# Swaps in a nanobody against a cyanobacterial RelE/ParE family toxin

The target is a type II toxin-antitoxin system RelE/ParE family toxin from Cyanobacteriota.

Target sequence: MPKLNKRAVVIQDLIDIATYISQDNLDAGDRFLYAVEATFQQIAKLPGIGRFSGFTHPRLTQVRQFPVKGFKNYLIYYQVQEDIIDIMHVFQGSQNIPTILQQELKEEDQE

Starting nanobody, numbered sequentially along the chain: EVQLVESGGGLVQAGGSLRLSCVASGITLSNRILAWYRQPPGNERDWVATIFLEWTVYADSVKGRFTVSRDNAKNTLYLQMNSLEPEDTATYYCWDRRNNIWGQGTLVTVSS

Predicted starting complex, target first:
Amino acid sequence: MPKLNKRAVVIQDLIDIATYISQDNLDAGDRFLYAVEATFQQIAKLPGIGRFSGFTHPRLTQVRQFPVKGFKNYLIYYQVQEDIIDIMHVFQGSQNIPTILQQELKEEDQE
Amino acid sequence: EVQLVESGGGLVQAGGSLRLSCVASGITLSNRILAWYRQPPGNERDWVATIFLEWTVYADSVKGRFTVSRDNAKNTLYLQMNSLEPEDTATYYCWDRRNNIWGQGTLVTVSS
Repeated sequence: MPKLNKRAVVIQDLIDIATYISQDNLDAGDRFLYAVEATFQQIAKLPGIGRFSGFTHPRLTQVRQFPVKGFKNYLIYYQVQEDIIDIMHVFQGSQNIPTILQQELKEEDQE
Repeated sequence: EVQLVESGGGLVQAGGSLRLSCVASGITLSNRILAWYRQPPGNERDWVATIFLEWTVYADSVKGRFTVSRDNAKNTLYLQMNSLEPEDTATYYCWDRRNNIWGQGTLVTVSS
């Protein structure tokens, strides 16, 4: 089983989304969080399940996306490197994802 | 009625350690996003650490020094704080995301 690595920023993604959903229905916010965990386990069992996102930046060509079970507007963005599954973000699919990820690569290159 | 009560704060010298507790009543802490925040004197409340299931995440300023944990049998969230610095001086709050409920806070003062 590949090791599943969740970037620190992902917890803030989950807080933001669950809080937004909970404004209308507290139980739906809980269901979202459980669905995210279940979907992470599904990705861990079958890392190739998500489709390639189609990003053109040379360091993002292997990024995959897969919808959160039962919350198809929310996508898990991840990449697979040997024995590691790197969970990068959970975003609503309409966000400017390539720009956000490219900015994060620039920040990581700075020591 | 849902309540979170923090304890364990106090005065400690730089380099020292403290363990904070957050006891919950009226809710079960398992399977929730729970967090510690802190409010330095005269400043806004800052995020410190979050726990969700087995996953823990820390602010860069505390990573490697602080550890969040949960004891489901005692319905208690903990924050172990090591290698304390004067900049860690703050009132520390626990937070339950689902209900958006905060404790009353516990003051930590780190002297140089």

Every structure and outcome here is a computed prediction, and none is a measurement.

## Step 1: W to R at position 55, R to K at position 97

What happens when CDR2 trades a tryptophan for arginine and CDR3 an arginine for lysine?

The pair is predicted to destabilize the complex greatly. Binder W55 lies against target K6, V10 and I11, while binder R97 touches I15 and A18 and hydrogen-bonds to S22 and the A18 backbone. The variant cannot be placed reliably. A positive charge may suit the site beside K6 poorly, but either swap could be responsible. The starting design remains the running best.

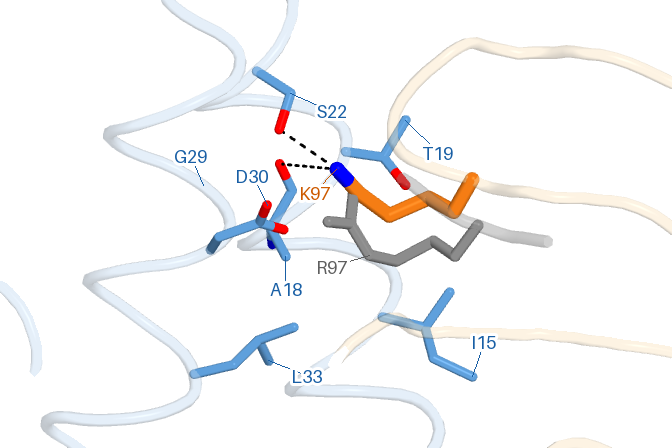
R to K at position 97 near target I15, A18 and S22, with the old side chain gray, the new one orange and target residues blue. In every panel, a dashed line is a polar contact in that particular model; the text counts only contacts that most of the models share.

## Step 2: F to A at position 52, R to K at position 97

How does the same lysine fare alongside an alanine in CDR2?

The predicted effect is strongly negative, and both swaps are dropped. Binder F52 rests on target L14 and L33, a hydrophobic surface that a methyl group would struggle to cover. The binding mode becomes uncertain, and the lysine's share of the loss is unknown.

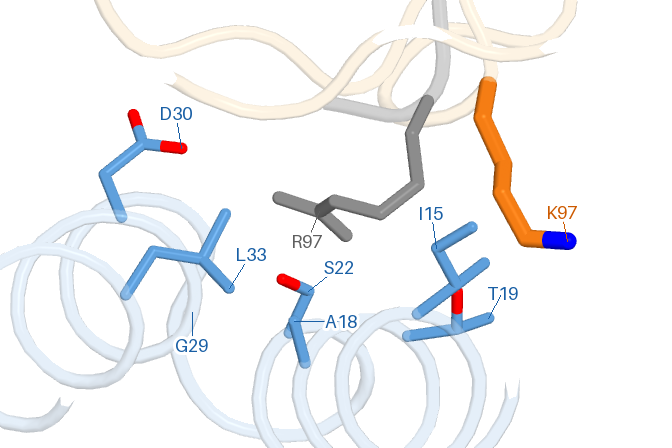
R to K at position 97, with target I15, A18, T19 and S22.

## Step 3: F to L at position 52

What does leucine alone do at this CDR2 position?

It is expected to give a much weaker binder, so F52 stays. Leucine is hydrophobic too, yet the model finds no dependable arrangement with it. The patch at target L14 and L33 seems to need the size or flat shape of the phenyl ring.

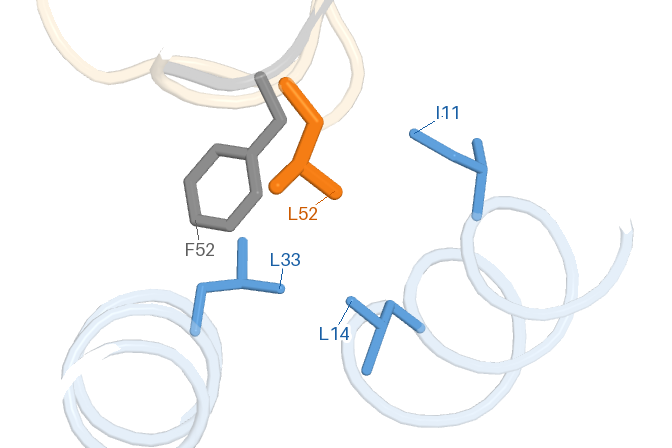
F to L at position 52, with target I11, L14 and L33.

## Step 4: R to K at position 98

How does exchanging one positive side chain for another affect CDR3?

This swap is computed to be highly unfavorable and is discarded. Binder R98 forms salt bridges with target D27 and D30 and leans on L26. With lysine, the placement is unreliable. Charge alone appears insufficient, perhaps because arginine's broad guanidinium group can engage both aspartates in a way that a compact amine cannot.

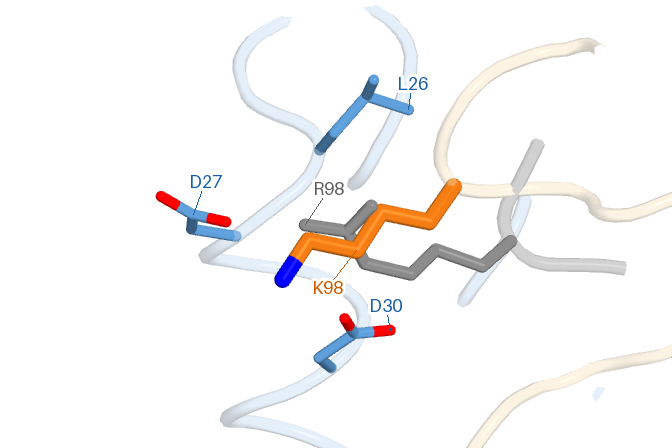
R to K at position 98, with target L26, D27 and D30.

## Step 5: F to Y at position 52, V to I at position 57

What follows when two CDR2 side chains each grow a little?

Together they are predicted to be very harmful, and neither is kept. Binder F52 meets target L14 and L33, and binder V57 meets A8 and I11. An added hydroxyl or methyl group could crowd these nonpolar contacts, but the variant's position is too uncertain to tell.

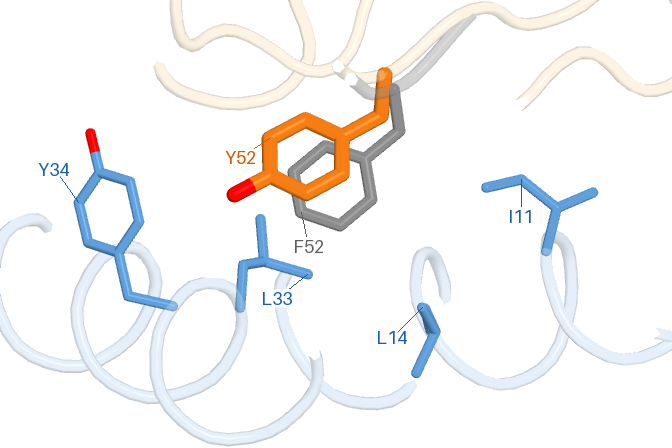
F to Y at position 52, overlaid on the earlier design's pose, with target I11, L14, L33 and Y34.

## Step 6: N to D at position 31, R to Q at position 97

What comes of adding a negative charge in CDR1 and removing a positive one from CDR3?

The pair is predicted to stabilize the complex, and it enters the running best. Binder N31 touches target Y34, whereas D31 has no consistent partner. Binder Q97 replaces arginine's contacts at I15, A18 and S22 with a hydrogen bond to T19. A shorter, neutral amide may suit this uncharged stretch of helix, though the contacts do not clearly explain the gain and this step cannot separate the swaps.

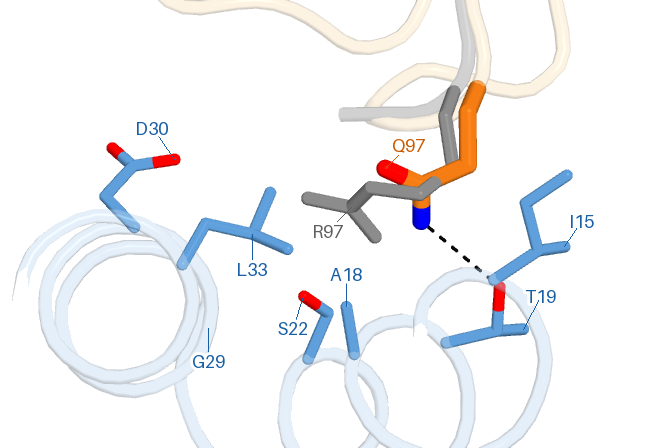
R to Q at position 97, with target I15, A18, T19 and S22.

## Step 7: I to L at position 33

What does moving a side-chain branch do in CDR1?

The predicted effect is positive, and the leucine is carried forward. In the running best, binder I33 touches target L14, I15 and L33, and the leucine keeps the latter two. Elsewhere, the binder's D31 backbone gains a hydrogen bond to Y34, its framework W47 reaches I11, and its Q97 bonds to S22. Leucine's shape may let the whole binding face settle more comfortably.

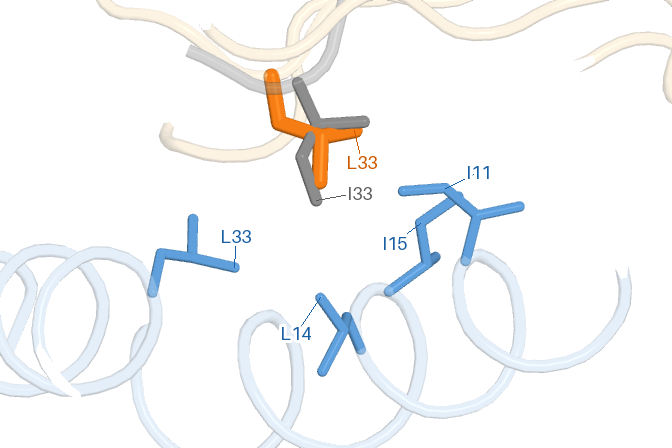
I to L at position 33, with target I11, L14, I15 and L33.

## Step 8: W to Y at position 55, V to N at position 57

How do a smaller aromatic ring and an amide fare in CDR2?

They are predicted to destabilize the complex severely and are set aside. Binder W55 now spans target K6, V10, I11, L14 and F40, with binder V57 on A8 and I11. No trustworthy arrangement emerges for the variant. Both swaps make a largely hydrophobic contact more polar, so either could contribute.

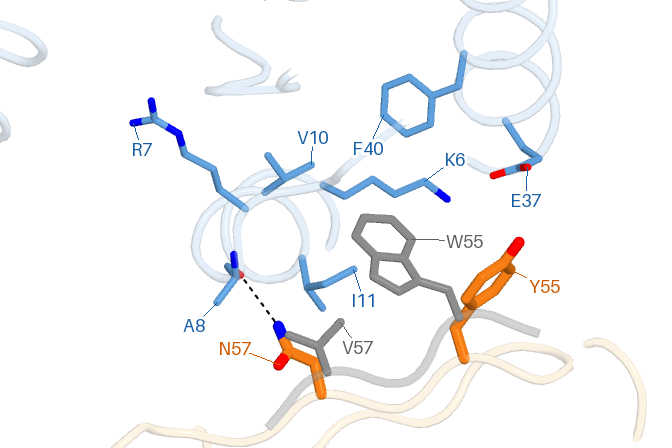
W to Y at position 55 and V to N at position 57, with target K6, A8, V10, I11 and F40.

## Step 9: W to Y at position 55

What does that tyrosine do with V57 left in place?

A much weaker binder is again expected, so W55 is retained. Tyrosine alone is enough to leave the binding mode unresolved. Tryptophan's fused rings probably cover the surface from target K6 to F40 as a single ring cannot. The effect of asparagine at position 57 remains unknown.

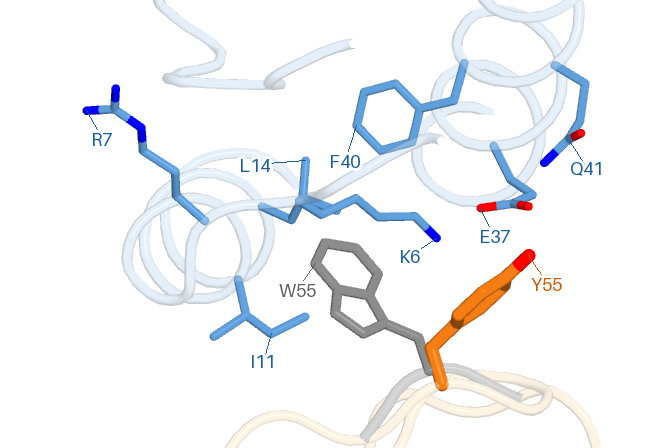
W to Y at position 55, overlaid on the earlier design's pose, with target K6, I11, L14 and F40.

## Step 10: Y to F at position 58

What is the effect of removing this CDR2 hydroxyl?

The swap is predicted to be harmless but no real help, and the running best keeps Y58. That tyrosine only grazes target A8, and phenylalanine makes no lasting contact. The hydroxyl appears to matter little at the rim of the interface.

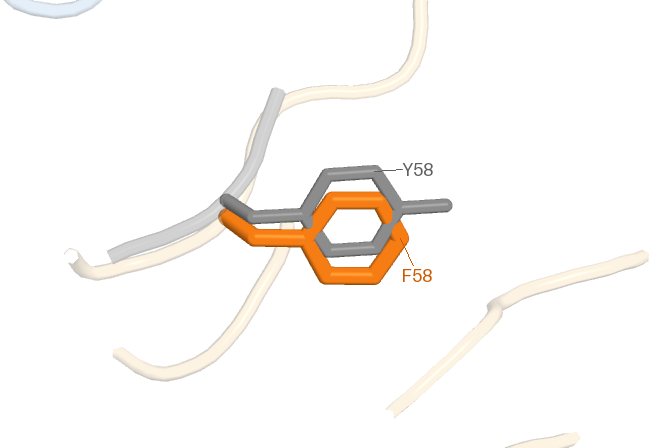
Y to F at position 58, with no target residue close enough to be drawn.

## Step 11: R to Y at position 98, N to T at position 99

What happens when these CDR3 neighbors become tyrosine and threonine?

The result is computed to be very unfavorable and is not adopted. Tyrosine cannot reproduce binder R98's salt bridges to target D27 and D30, while binder N99 merely brushes L26. The variant has no reliable placement. Given step 4, losing arginine is the likelier cause, although threonine is not tested alone.

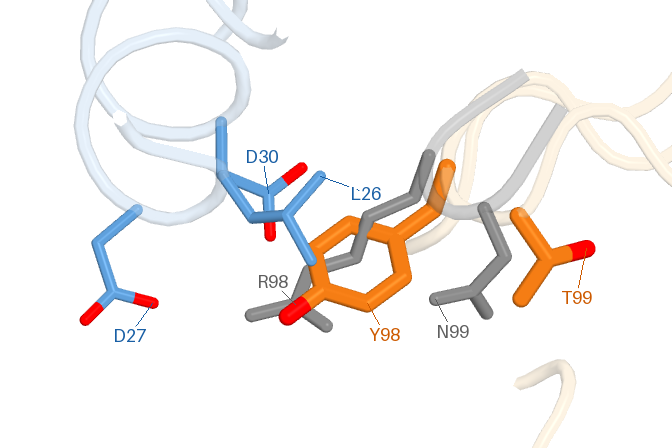
R to Y at position 98 and N to T at position 99, with target L26, D27 and D30.

## Step 12: L to S at position 33, N to R at position 99

How does the design respond to serine in CDR1 and arginine in CDR3?

The predicted effect is sharply negative, leaving the running best unchanged. Small, polar serine would probably expose target I15 and L33, which the binder's leucine covers. The arginine also adds bulk and charge near target L26. With the docking uncertain, the two effects cannot be separated.

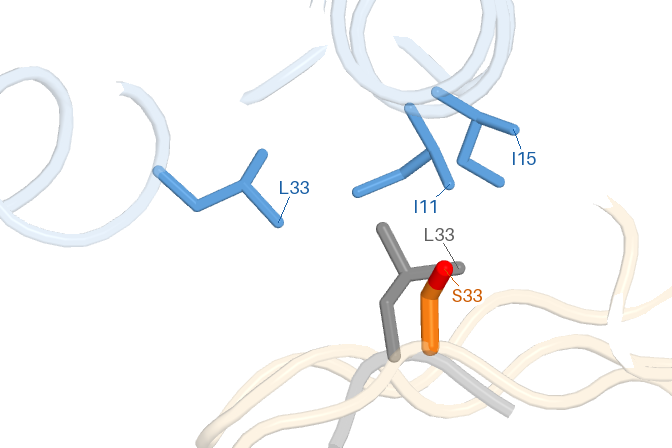
L to S at position 33, with target I11, I15 and L33.

## Step 13: F to Y at position 52

What does this CDR2 tyrosine do as a single swap?

It is predicted to be very harmful, so F52 stays. Binder Y52 keeps the contact with target L33 and adds a hydrogen bond to its backbone, and binder Q97 gains one to the A18 backbone. However, binder D31 and L53 both lose their hold on target Y34. The hydroxyl may shift the neighboring loops, at a cost that the new bonds do not repay.

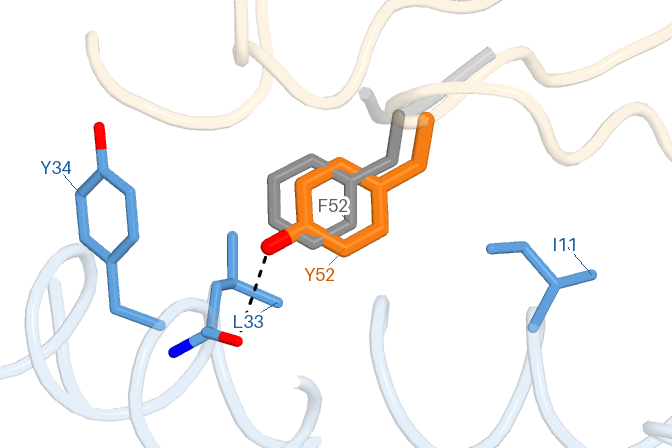
F to Y at position 52, with target I11, L33 and Y34.

## Step 14: D to N at position 31

What happens when this CDR1 position returns to its starting residue?

The swap is computed to be essentially neutral, and D31 is kept. Both residues hydrogen-bond to target Y34 through their backbone. Asparagine also rests against Y34, and binder Q97 picks up a bond to the A18 backbone, without a net benefit. This suggests that glutamine drives the gain in step 6, although position 33 has changed since then.

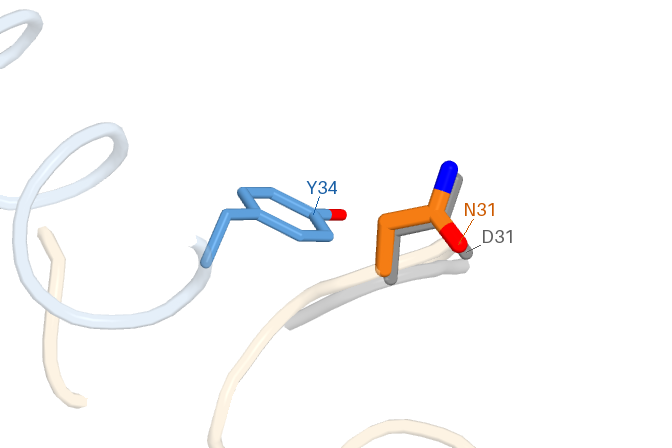
D to N at position 31, with target Y34.

## Step 15: T to A at position 50

What does trimming this CDR2 side chain do?

It is predicted to be helpful, and A50 joins the running best. Like threonine, alanine touches target I11. Binder L33 now reaches I11 as well, and binder Q97 gains a hydrogen bond to the A18 backbone. Removing bulk and a hydroxyl may let the nonpolar surfaces fit more closely.

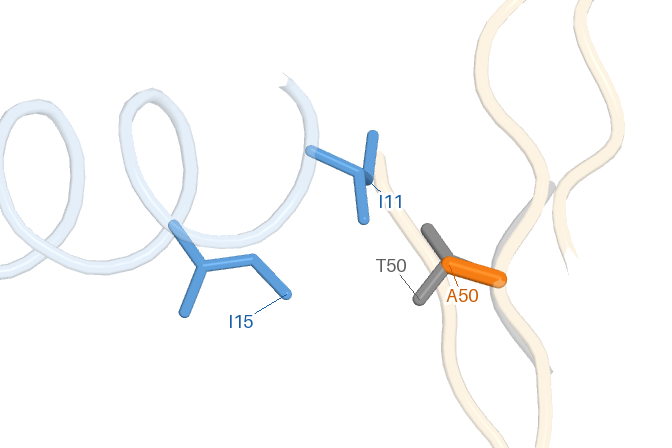
T to A at position 50, with target I11 and I15.

## Step 16: L to R at position 53, R to I at position 98

What follows when CDR2 gains an arginine and CDR3 loses one?

This variant is expected to be a far weaker binder and is dropped. Binder L53 lies against target Y34 and E37. Arginine there could in principle pair with E37, but the model settles on no clear arrangement. Isoleucine's inability to form salt bridges with target D27 and D30 may be enough to explain the loss.

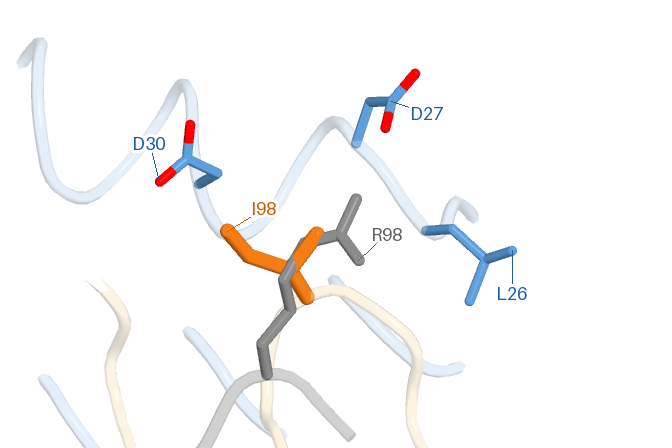
R to I at position 98, with target L26, D27 and D30.

## Step 17: Q to N at position 97, R to N at position 98

How do two adjacent asparagines fare in CDR3?

They are predicted to destabilize the complex heavily, and neither is retained. Binder Q97 touches target A18 and hydrogen-bonds to its backbone and to S22, which a shorter amide might not reach. Binder N98 also lacks the charge to pair with D27 and D30. The variant cannot be positioned dependably, and the loss cannot be apportioned.

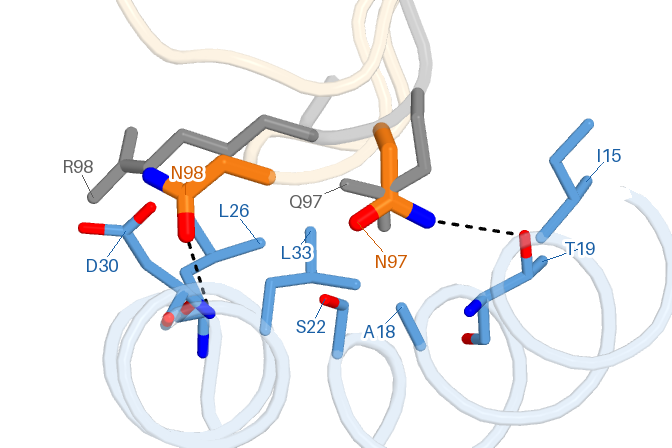
Q to N at position 97 and R to N at position 98, with target A18, S22, L26 and D30.

## Step 18: L to P at position 33, N to H at position 100

What comes of proline in CDR1 together with histidine in CDR3?

The combination is computed to be strongly unfavorable and is discarded. Binder P33 keeps target I15 and L33 but loses I11, while binder H100 rests on T19, which asparagine only skims. Binder F52 gains L14, and Q97 trades its bond to S22 for one to T19. Binder W47 leaves I11, and L53 leaves Y34. Proline's rigid backbone may distort the binding face, though histidine could share the blame.

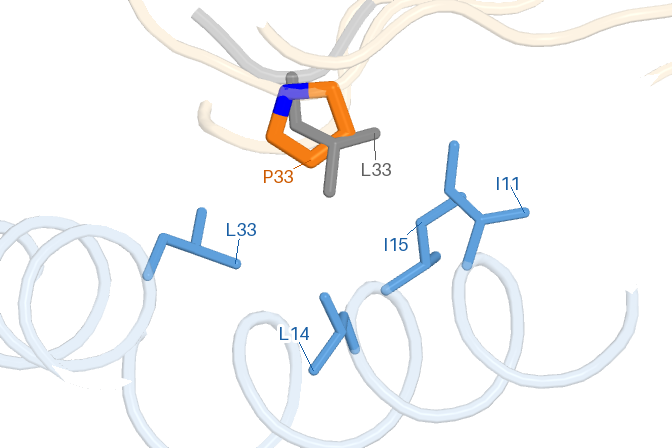
L to P at position 33, with target I11, L14, I15 and L33.

## Step 19: R to Q at position 98, N to Q at position 100

What is the effect of glutamine at both of these CDR3 positions?

The predicted effect is strongly negative, so the running best stands. Binder Q98 still touches target D30, but the salt bridges and the L26 contact are gone. Binder Q100 gains T19 and D31 leans on Y34, while W47 loses Q12 and L53 loses Y34. The missing salt bridges are the likeliest cause, in keeping with the other swaps at position 98.

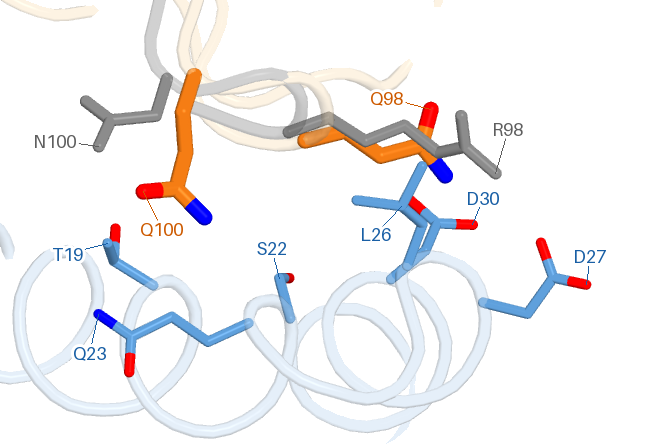
R to Q at position 98 and N to Q at position 100, with target T19, L26, D27 and D30.

## The overall best design

The best design comes from step 15 and is expected to be a much stronger binder than the start, with a confidently modelled interface. It carries N to D at position 31, I to L at position 33, T to A at position 50 and R to Q at position 97.

Final sequence: EVQLVESGGGLVQAGGSLRLSCVASGITLSDRLLAWYRQPPGNERDWVAAIFLEWTVYADSVKGRFTVSRDNAKNTLYLQMNSLEPEDTATYYCWDQRNNIWGQGTLVTVSS

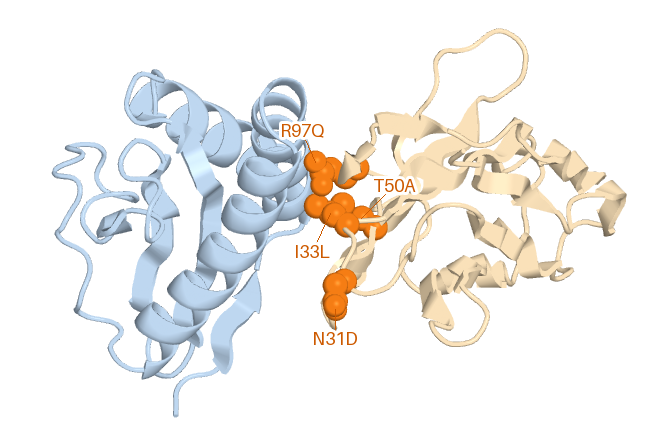
The whole final complex, with the target pale blue, the binder pale orange and side chains that differ from the start as orange spheres.

## What this target wants from a binder

The predictions favor close hydrophobic cover of the target's helical face around V10, I11, L14, I15 and L33. On the binder, that means tryptophan at position 55, phenylalanine at 52, leucine at 33 and a small alanine at 50. Binder W47, L53, V57 and W95 complete this surface, though none is tested alone.

At the polar end, the predictions favor arginine at binder position 98, paired with target D27 and D30. Neutral glutamine appears to suit position 97, where it hydrogen-bonds to S22 and the A18 backbone. There is more freedom at position 31, which accepts D or N, and at 58, which accepts Y or F.

The predictions argue against replacing binder F52, W55 or R98, even with close chemical relatives, and against adding a hydrogen bond at the expense of neighboring contacts. Serine and proline at position 33 also look risky, although each is seen only alongside another swap.